The target is an Rrf2 family transcriptional regulator from Spirochaetota, possibly a single domain of it. The site is mostly helical, with hydrophobic side chains lying among basic and polar ones. The binder is a 63-residue minibinder. All structures and effects described here come from computer predictions, not measurements.

Target sequence: MKMKLSTRTRYGLRMLIALAKKFNQGPYQISEISRLEEISEKYLGQISIILRNNGIIESTRGSQGGFYLTKDPALLNLKDIVEILEGDISLVSCSDINGECNRTSQCVTKDIWEEVNNAIKSTLSKYTLQDIVDLSNTKDGEMFYI

Starting binder: GYENFENFEFTDEDLQYGIDFLEAYENGELDEDYADMDEELREFMIKLGRKGLKKKAEREAQQ

Structure prediction before any mutation:
């Protein structure tokens, strides 16, 4: 993984959050997701391919085409979602750190990067998609508690 | 990720997304809808478009 999440991962997560907010309320039309999240329908369609192939969403056909989650958002772990969209969460490989590294420095540096990488995975593993929805609702409802 | 193209199962709708992308890409007509696309997704969509056109041609040849 680069030190920056790809646009597809950020947009894919926003798409999934939108779907989770309407879980079990029927298919969510792509045009509505597009307007709400300000992500083009074309790009949402492209992101949907990997999400559907990994069993996270399904699509409906017809003039009212839309998407829905196939799993309870409380069962969808954020680490798994990020790995599906971004790929393997790994800061470095031997080839990526091959610049000035020697074998001794590379072994020490590898241990440090593995520790950071494990911390990233551990942090992502703490959250489900539902936890993110709940956090989003808390921020949206802050004025509600005044 | 998108790196294992051969492991994906594509619907006709998926193939059409690929065809539409490839047409825009080859015509130099990519607009802001594609401006944020990372390179990995772009390569995937090019392959998908080529697959879609091939299947479309095969179906037309069978009719």
């Amino acid at each position: 993984m680069k030190m920056k999440l790809s646009t597809r991962t950020r947009y894919g997560l926003r798409m999934l959050i939108a779907l989770a907010k309407k879980f079990n309320q029927g298919p969510y039309q792509i045009s509505e997701i597009s307007r709400l999240e300000e992500i083009s329908e074309k790009y949402l369609g492209q992101i949907s391919i990997i999400l559907r192939n990994n069993g996270i969403i399904e699509s409906t056909r017809g003039s009212q085409g839309g998407f829905y989650l196939t799993k309870d958002p409380a069962l969808l772990n954020l680490k798994d979602i990020v790995e599906i969209l971004e790929g393997d969460i790994s800061l470095v490989s031997c080839s990526d750190i091959n610049g000035e590294c020697n074998r001794t420095s590379q072994c020490v540096t590898k241990d440090i990067w593995e520790e950071v990488n494990n911390a990233i995975k551990s942090t992502l593993s703490k959250y489900t998609l539902q936890d993110i929805v709940d956090l989003s609702n808390t921020k949206d409802g802050e004025m509600f508690y005044i | 990720g998108y790196e294992n193209f051969e492991n994906f199962e594509f619907t006709d709708e998926d193939l059409q997304y690929g065809i539409d992308f490839l047409e825009a890409y080859e015509n130099g007509e990519l607009d802001e809808d594609y401006a944020d696309m990372d390179e990995e997704l772009r390569e995937f969509m090019i392959k998908l478009g080529r697959k879609g056109l091939k299947k479309k041609a095969e179906r037309e040849a069978q009719q």

Each mutant carries one or more swaps in the binder and is compared with the template, the best design so far.

Binder loop residue F8 rests against target I49, I50 and N53. Could F8N boost binding?

Prediction: No, it likely reduces binding sharply. N8 touches only N53, and backbone hydrogen bonds to target I84 and N53 disappear. A small polar amide probably cannot cover the two isoleucines as the ring does.

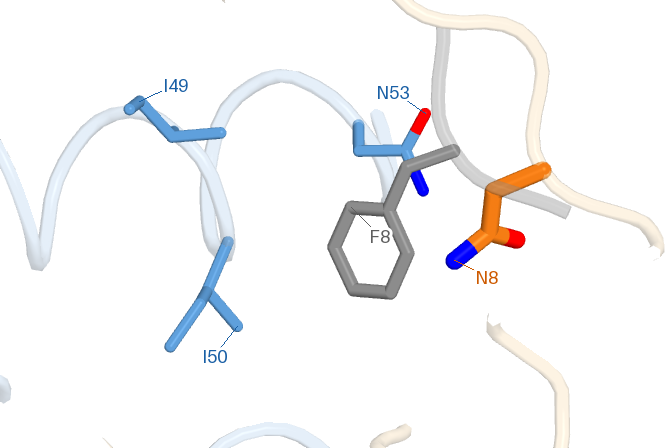
F8N beside target I49, I50 and N53, with the old side chain gray, the new one orange and target residues blue. In every panel, a dashed line is a polar contact in that particular model; the discussion ignores those that don't recur across predictions.

In the binder's second helix, L41 touches target Y43 and M45 touches target Q46. Suppose L41D and M45Q were introduced together. What would happen to binding?

Prediction: It would likely improve. D41 forms a salt bridge with target R8 and hydrogen bonds to Y43 and Q46, while Q45 also hydrogen-bonds to Q46. This patch seems to favor polar partners, though the swaps' shares are not separated. The mutant becomes the template.

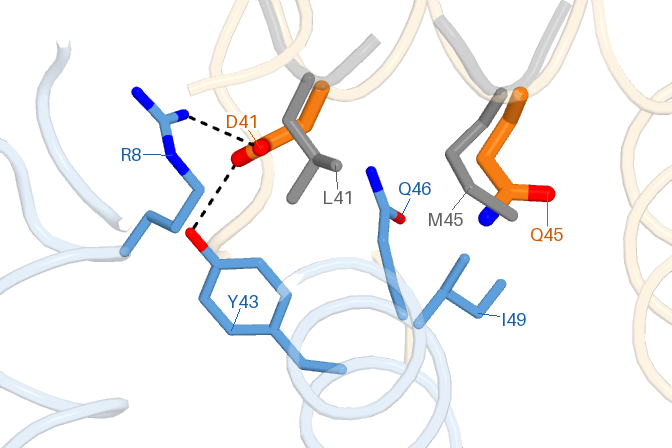
L41D and M45Q with target R8, Y43, Q46 and I49.

D14, in the binder's first helix, lies against target I49 and forms a salt bridge with R52. Is binding preserved in the D14E mutant?

Prediction: Yes, essentially preserved. Glutamate keeps both interactions, so the site appears to tolerate a longer acid. The template is unchanged.

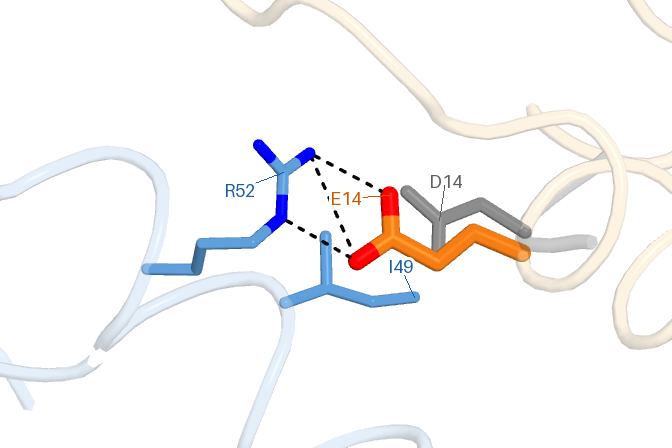
D14E with target I49 and R52.

Binder loop residue M37 contacts target Y43 and Q46. Does M37F make this a weaker binder?

Prediction: No, likely a stronger one. F37 keeps both contacts and reaches target K42, perhaps because a broad, rigid ring fills the space better. The swap joins the template.

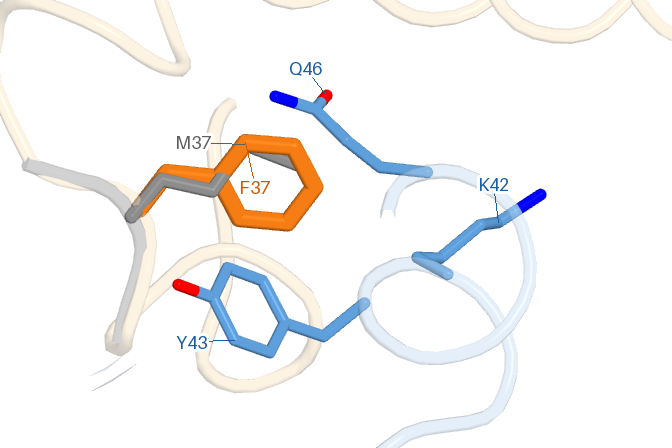
M37F with target K42, Y43 and Q46.

Binder D14 pairs with target R52, while Y25, in the same helix, has no lasting target contact. What do D14E and Y25K together do to affinity?

Prediction: Nothing meaningful; affinity likely holds steady. E14 again preserves the salt bridge, and K25 finds no partner. Neither swap is kept.

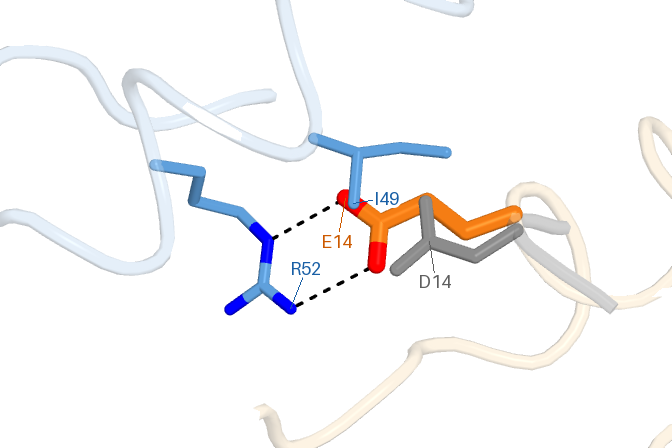
D14E with target I49 and R52.

Binder loop residue Y34 leans on target K42. Could Y34L strengthen binding?

Prediction: No, it likely weakens it greatly. L34 makes no stable contact, and binder Y17 loses touch with target G45. An aromatic ring may suit the lysine's long chain better, and may also brace this part of the binder.

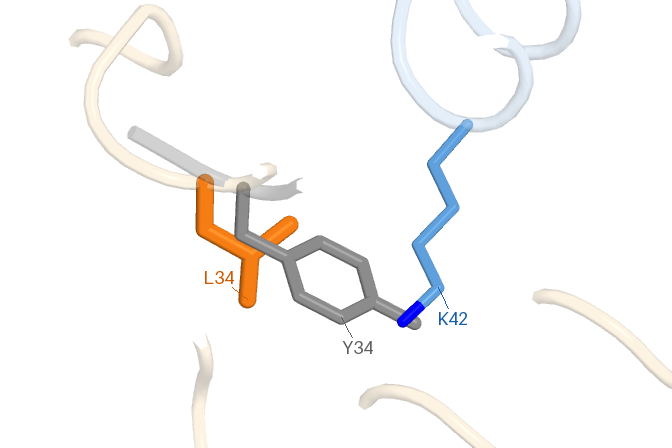
Y34L beside target K42.

Binder F8 covers target I49, I50 and N53, E13 grazes target R61, and D14 meets I49 and R52. What would happen to binding with F8L, E13L and D14L?

Prediction: It would probably weaken severely. L8 retains only N53 and L13 has no steady partner. L14 touches target G45 and I49 but cannot form the salt bridge. Losing the ring, the charge or both could be responsible.

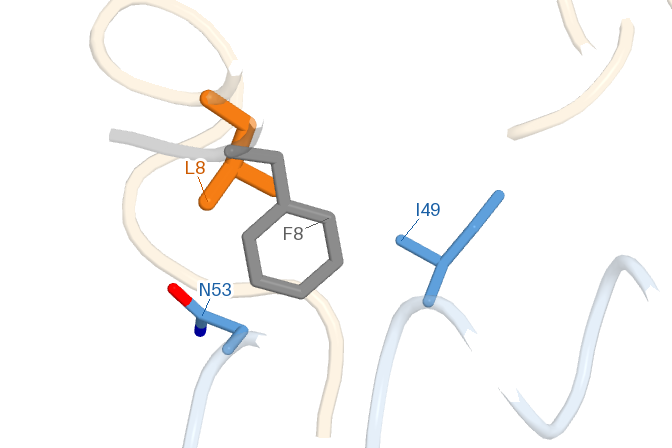
F8L with target I49 and N53, the old binder laid onto the new pose.

Binder D41 forms a salt bridge with target R8 and hydrogen bonds to Y43 and Q46. Is binding preserved in the D41A mutant?

Prediction: No, it is likely reduced. Alanine still touches Y43 and keeps the backbone hydrogen bond to Q46, but loses the bonds to R8 and Y43. This single swap suggests that the carboxylate itself contributes.

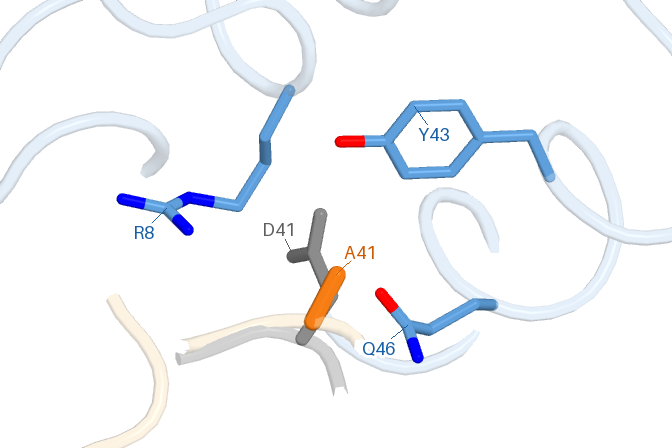
D41A with target R8, Y43 and Q46.

Binder loop residue E29 has no consistent contact with the target. Does E29T weaken binding?

Prediction: No, binding is likely unchanged. T29 also stays clear of the target, so there is probably little to gain or lose. The template stands.

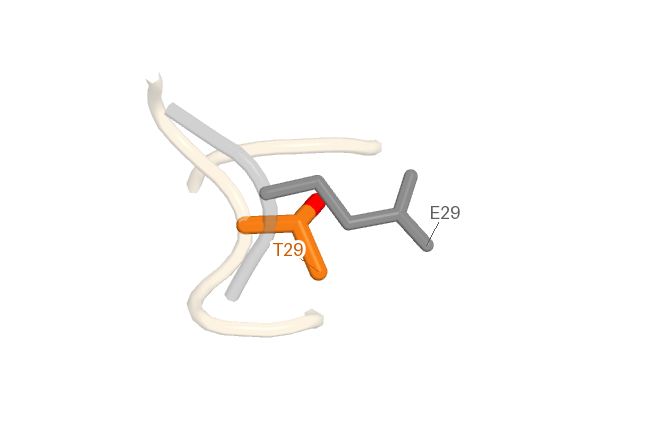
E29T, with no target residue close enough to draw.

Binder G1 makes backbone hydrogen bonds with target I84 and L85. In the first helix, E13 brushes target R61 and Y17 touches target G45. What do G1R, E13V and Y17V do to affinity?

Prediction: They likely lower it. R1 touches target G87 but loses the backbone bonds, and neither valine holds a contact. A loosened N-terminus or the missing tyrosine ring could explain the drop.

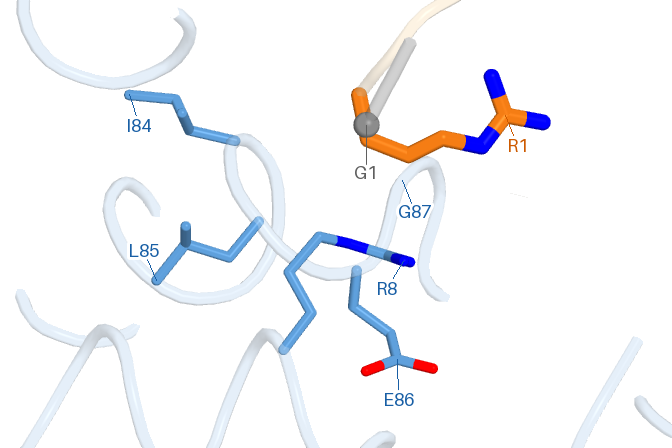
G1R with target R8, I84, L85, E86 and G87.

Binder loop residue D38 forms a salt bridge with target R8. Could D38N boost binding?

Prediction: No, binding likely stays level, and the swap is not kept. N38 loses the bridge at little apparent cost, perhaps because binder D41 already pairs with R8.

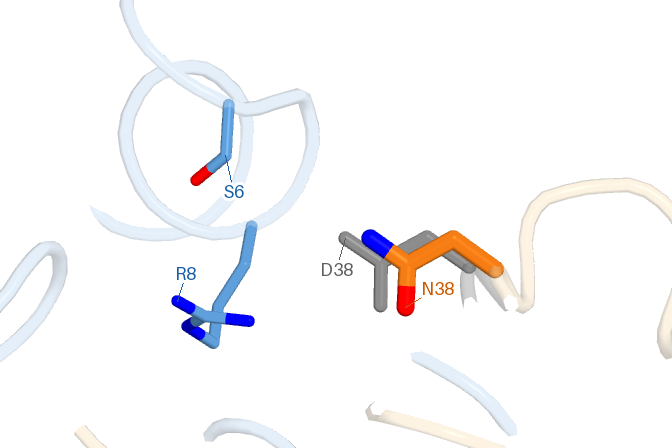
D38N with target S6 and R8.

Binder D14 engages target I49 and R52, and Y34 rests on target K42. Suppose D14W and Y34D were introduced. How would binding respond?

Prediction: It would probably fall steeply. The mutant cannot be placed reliably on the target, so its contacts cannot be interpreted. It removes both an acid and a ring that earlier mutants suggest are useful.

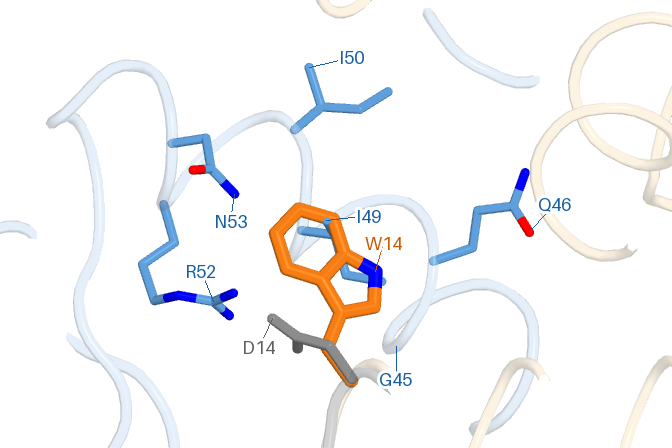
D14W with target G45, Q46, I49, I50, R52 and N53, the mutant laid onto the earlier design's pose.

F44, in the binder's second helix, sits against target Q46 and I49. Is binding preserved in the F44Y mutant?

Prediction: Yes, largely preserved. Y44 only skims Q46, and the contacts do not explain why this costs so little. The template keeps F44.

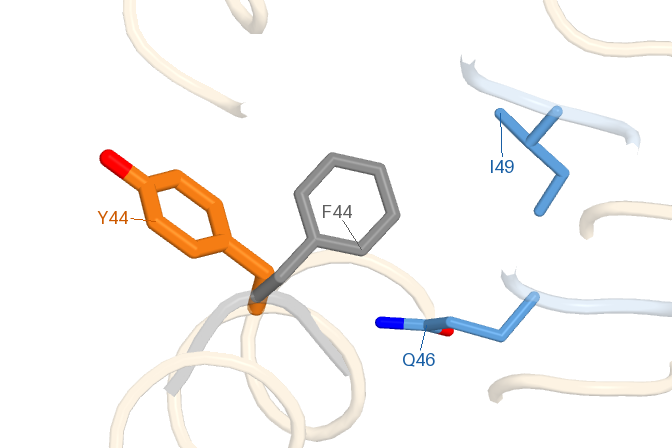
F44Y with target Q46 and I49.

In the binder's first helix, D12 has no regular target partner, while D14 meets target I49 and R52. Do D12S and D14Q make a weaker binder?

Prediction: Yes, likely far weaker. S12 makes no steady contact, and Q14 keeps I49 but loses the salt bridge. Binder F8 also slips off target I50, and Y17 off target G45. Since similarly sized glutamate is tolerated at 14, the missing charge is the likeliest cause, though D12S may contribute.

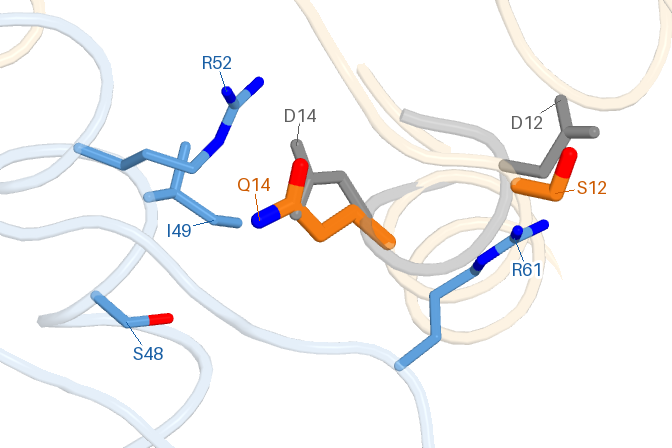
D14Q and D12S with target S48, I49, R52 and R61.

Binder D14 contacts target I49 and R52, whereas binder A35, in a loop, and G52, in the second helix, have no settled target contacts. What do D14E, A35E and G52A do to affinity?

Prediction: They likely raise it. E14 keeps the salt bridge and also lies along R52, while E35 and A52 stay off the target. The pose shifts, and binder Y2 hydrogen-bonds to target R8 and takes over the backbone bond to I84 from G1. D14E was neutral before, so the other swaps may help indirectly, perhaps with alanine steadying the helix. All three enter the template.

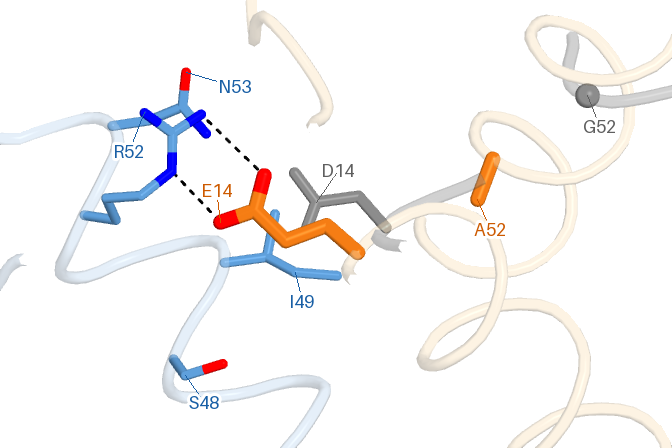
D14E and G52A with target S48, I49, R52 and N53.

In this template, binder D41 bonds to target R8 and Y43. Could D41F boost binding?

Prediction: No, it likely reduces binding drastically. F41 touches target R8, Y43, Q46, I47 and I50, but the pose moves and binder Y2 loses its hold on R8 and I84. The added packing apparently cannot replace the polar bonds.

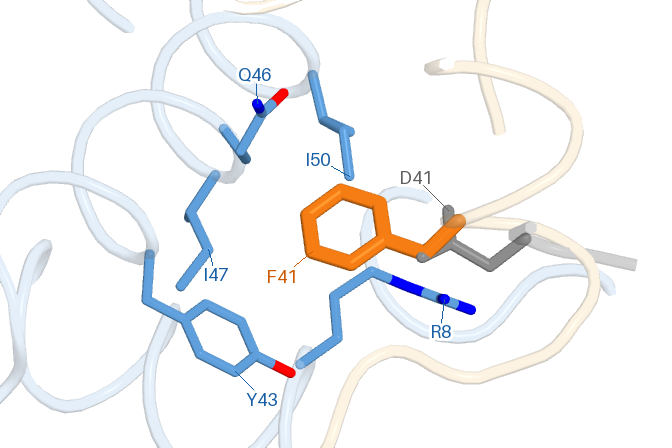
D41F with target R8, Y43, Q46, I47 and I50, the old binder laid onto the new pose.

The best design overall carries D14E, A35E, M37F, L41D, M45Q and G52A. It has a confidently modelled interface and is predicted to bind far better than the starting binder.

Final binder: GYENFENFEFTDEELQYGIDFLEAYENGELDEDYEDFDEEDREFQIKLGRKALKKKAEREAQQ

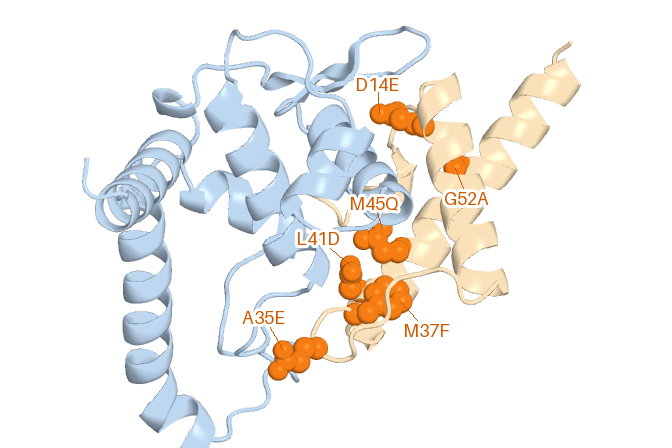
The final complex, with the target pale blue, the binder pale orange and side chains that differ from the start as orange spheres.

The predictions favor two acidic anchors on the binder: aspartate or glutamate at 14, facing target R52, and aspartate at 41, facing target R8 and Y43. Glutamine at 45 complements target Q46, though it is never tested alone.

They also favor aromatic rings: F8 over target I49 and I50, F37 against target Y43, and Y34, although its contact with target K42 is absent from the final model. Binder Y2 and Y17 add further contacts, with Y2 tying the N-terminus to target I84. Binder positions 25, 29, 38 and 44 appear to tolerate the swaps tried.

The changes to avoid are removing the charge at 14 or 41, putting a bulky hydrophobic residue at 41, and replacing the rings at 8 or 34 with smaller side chains.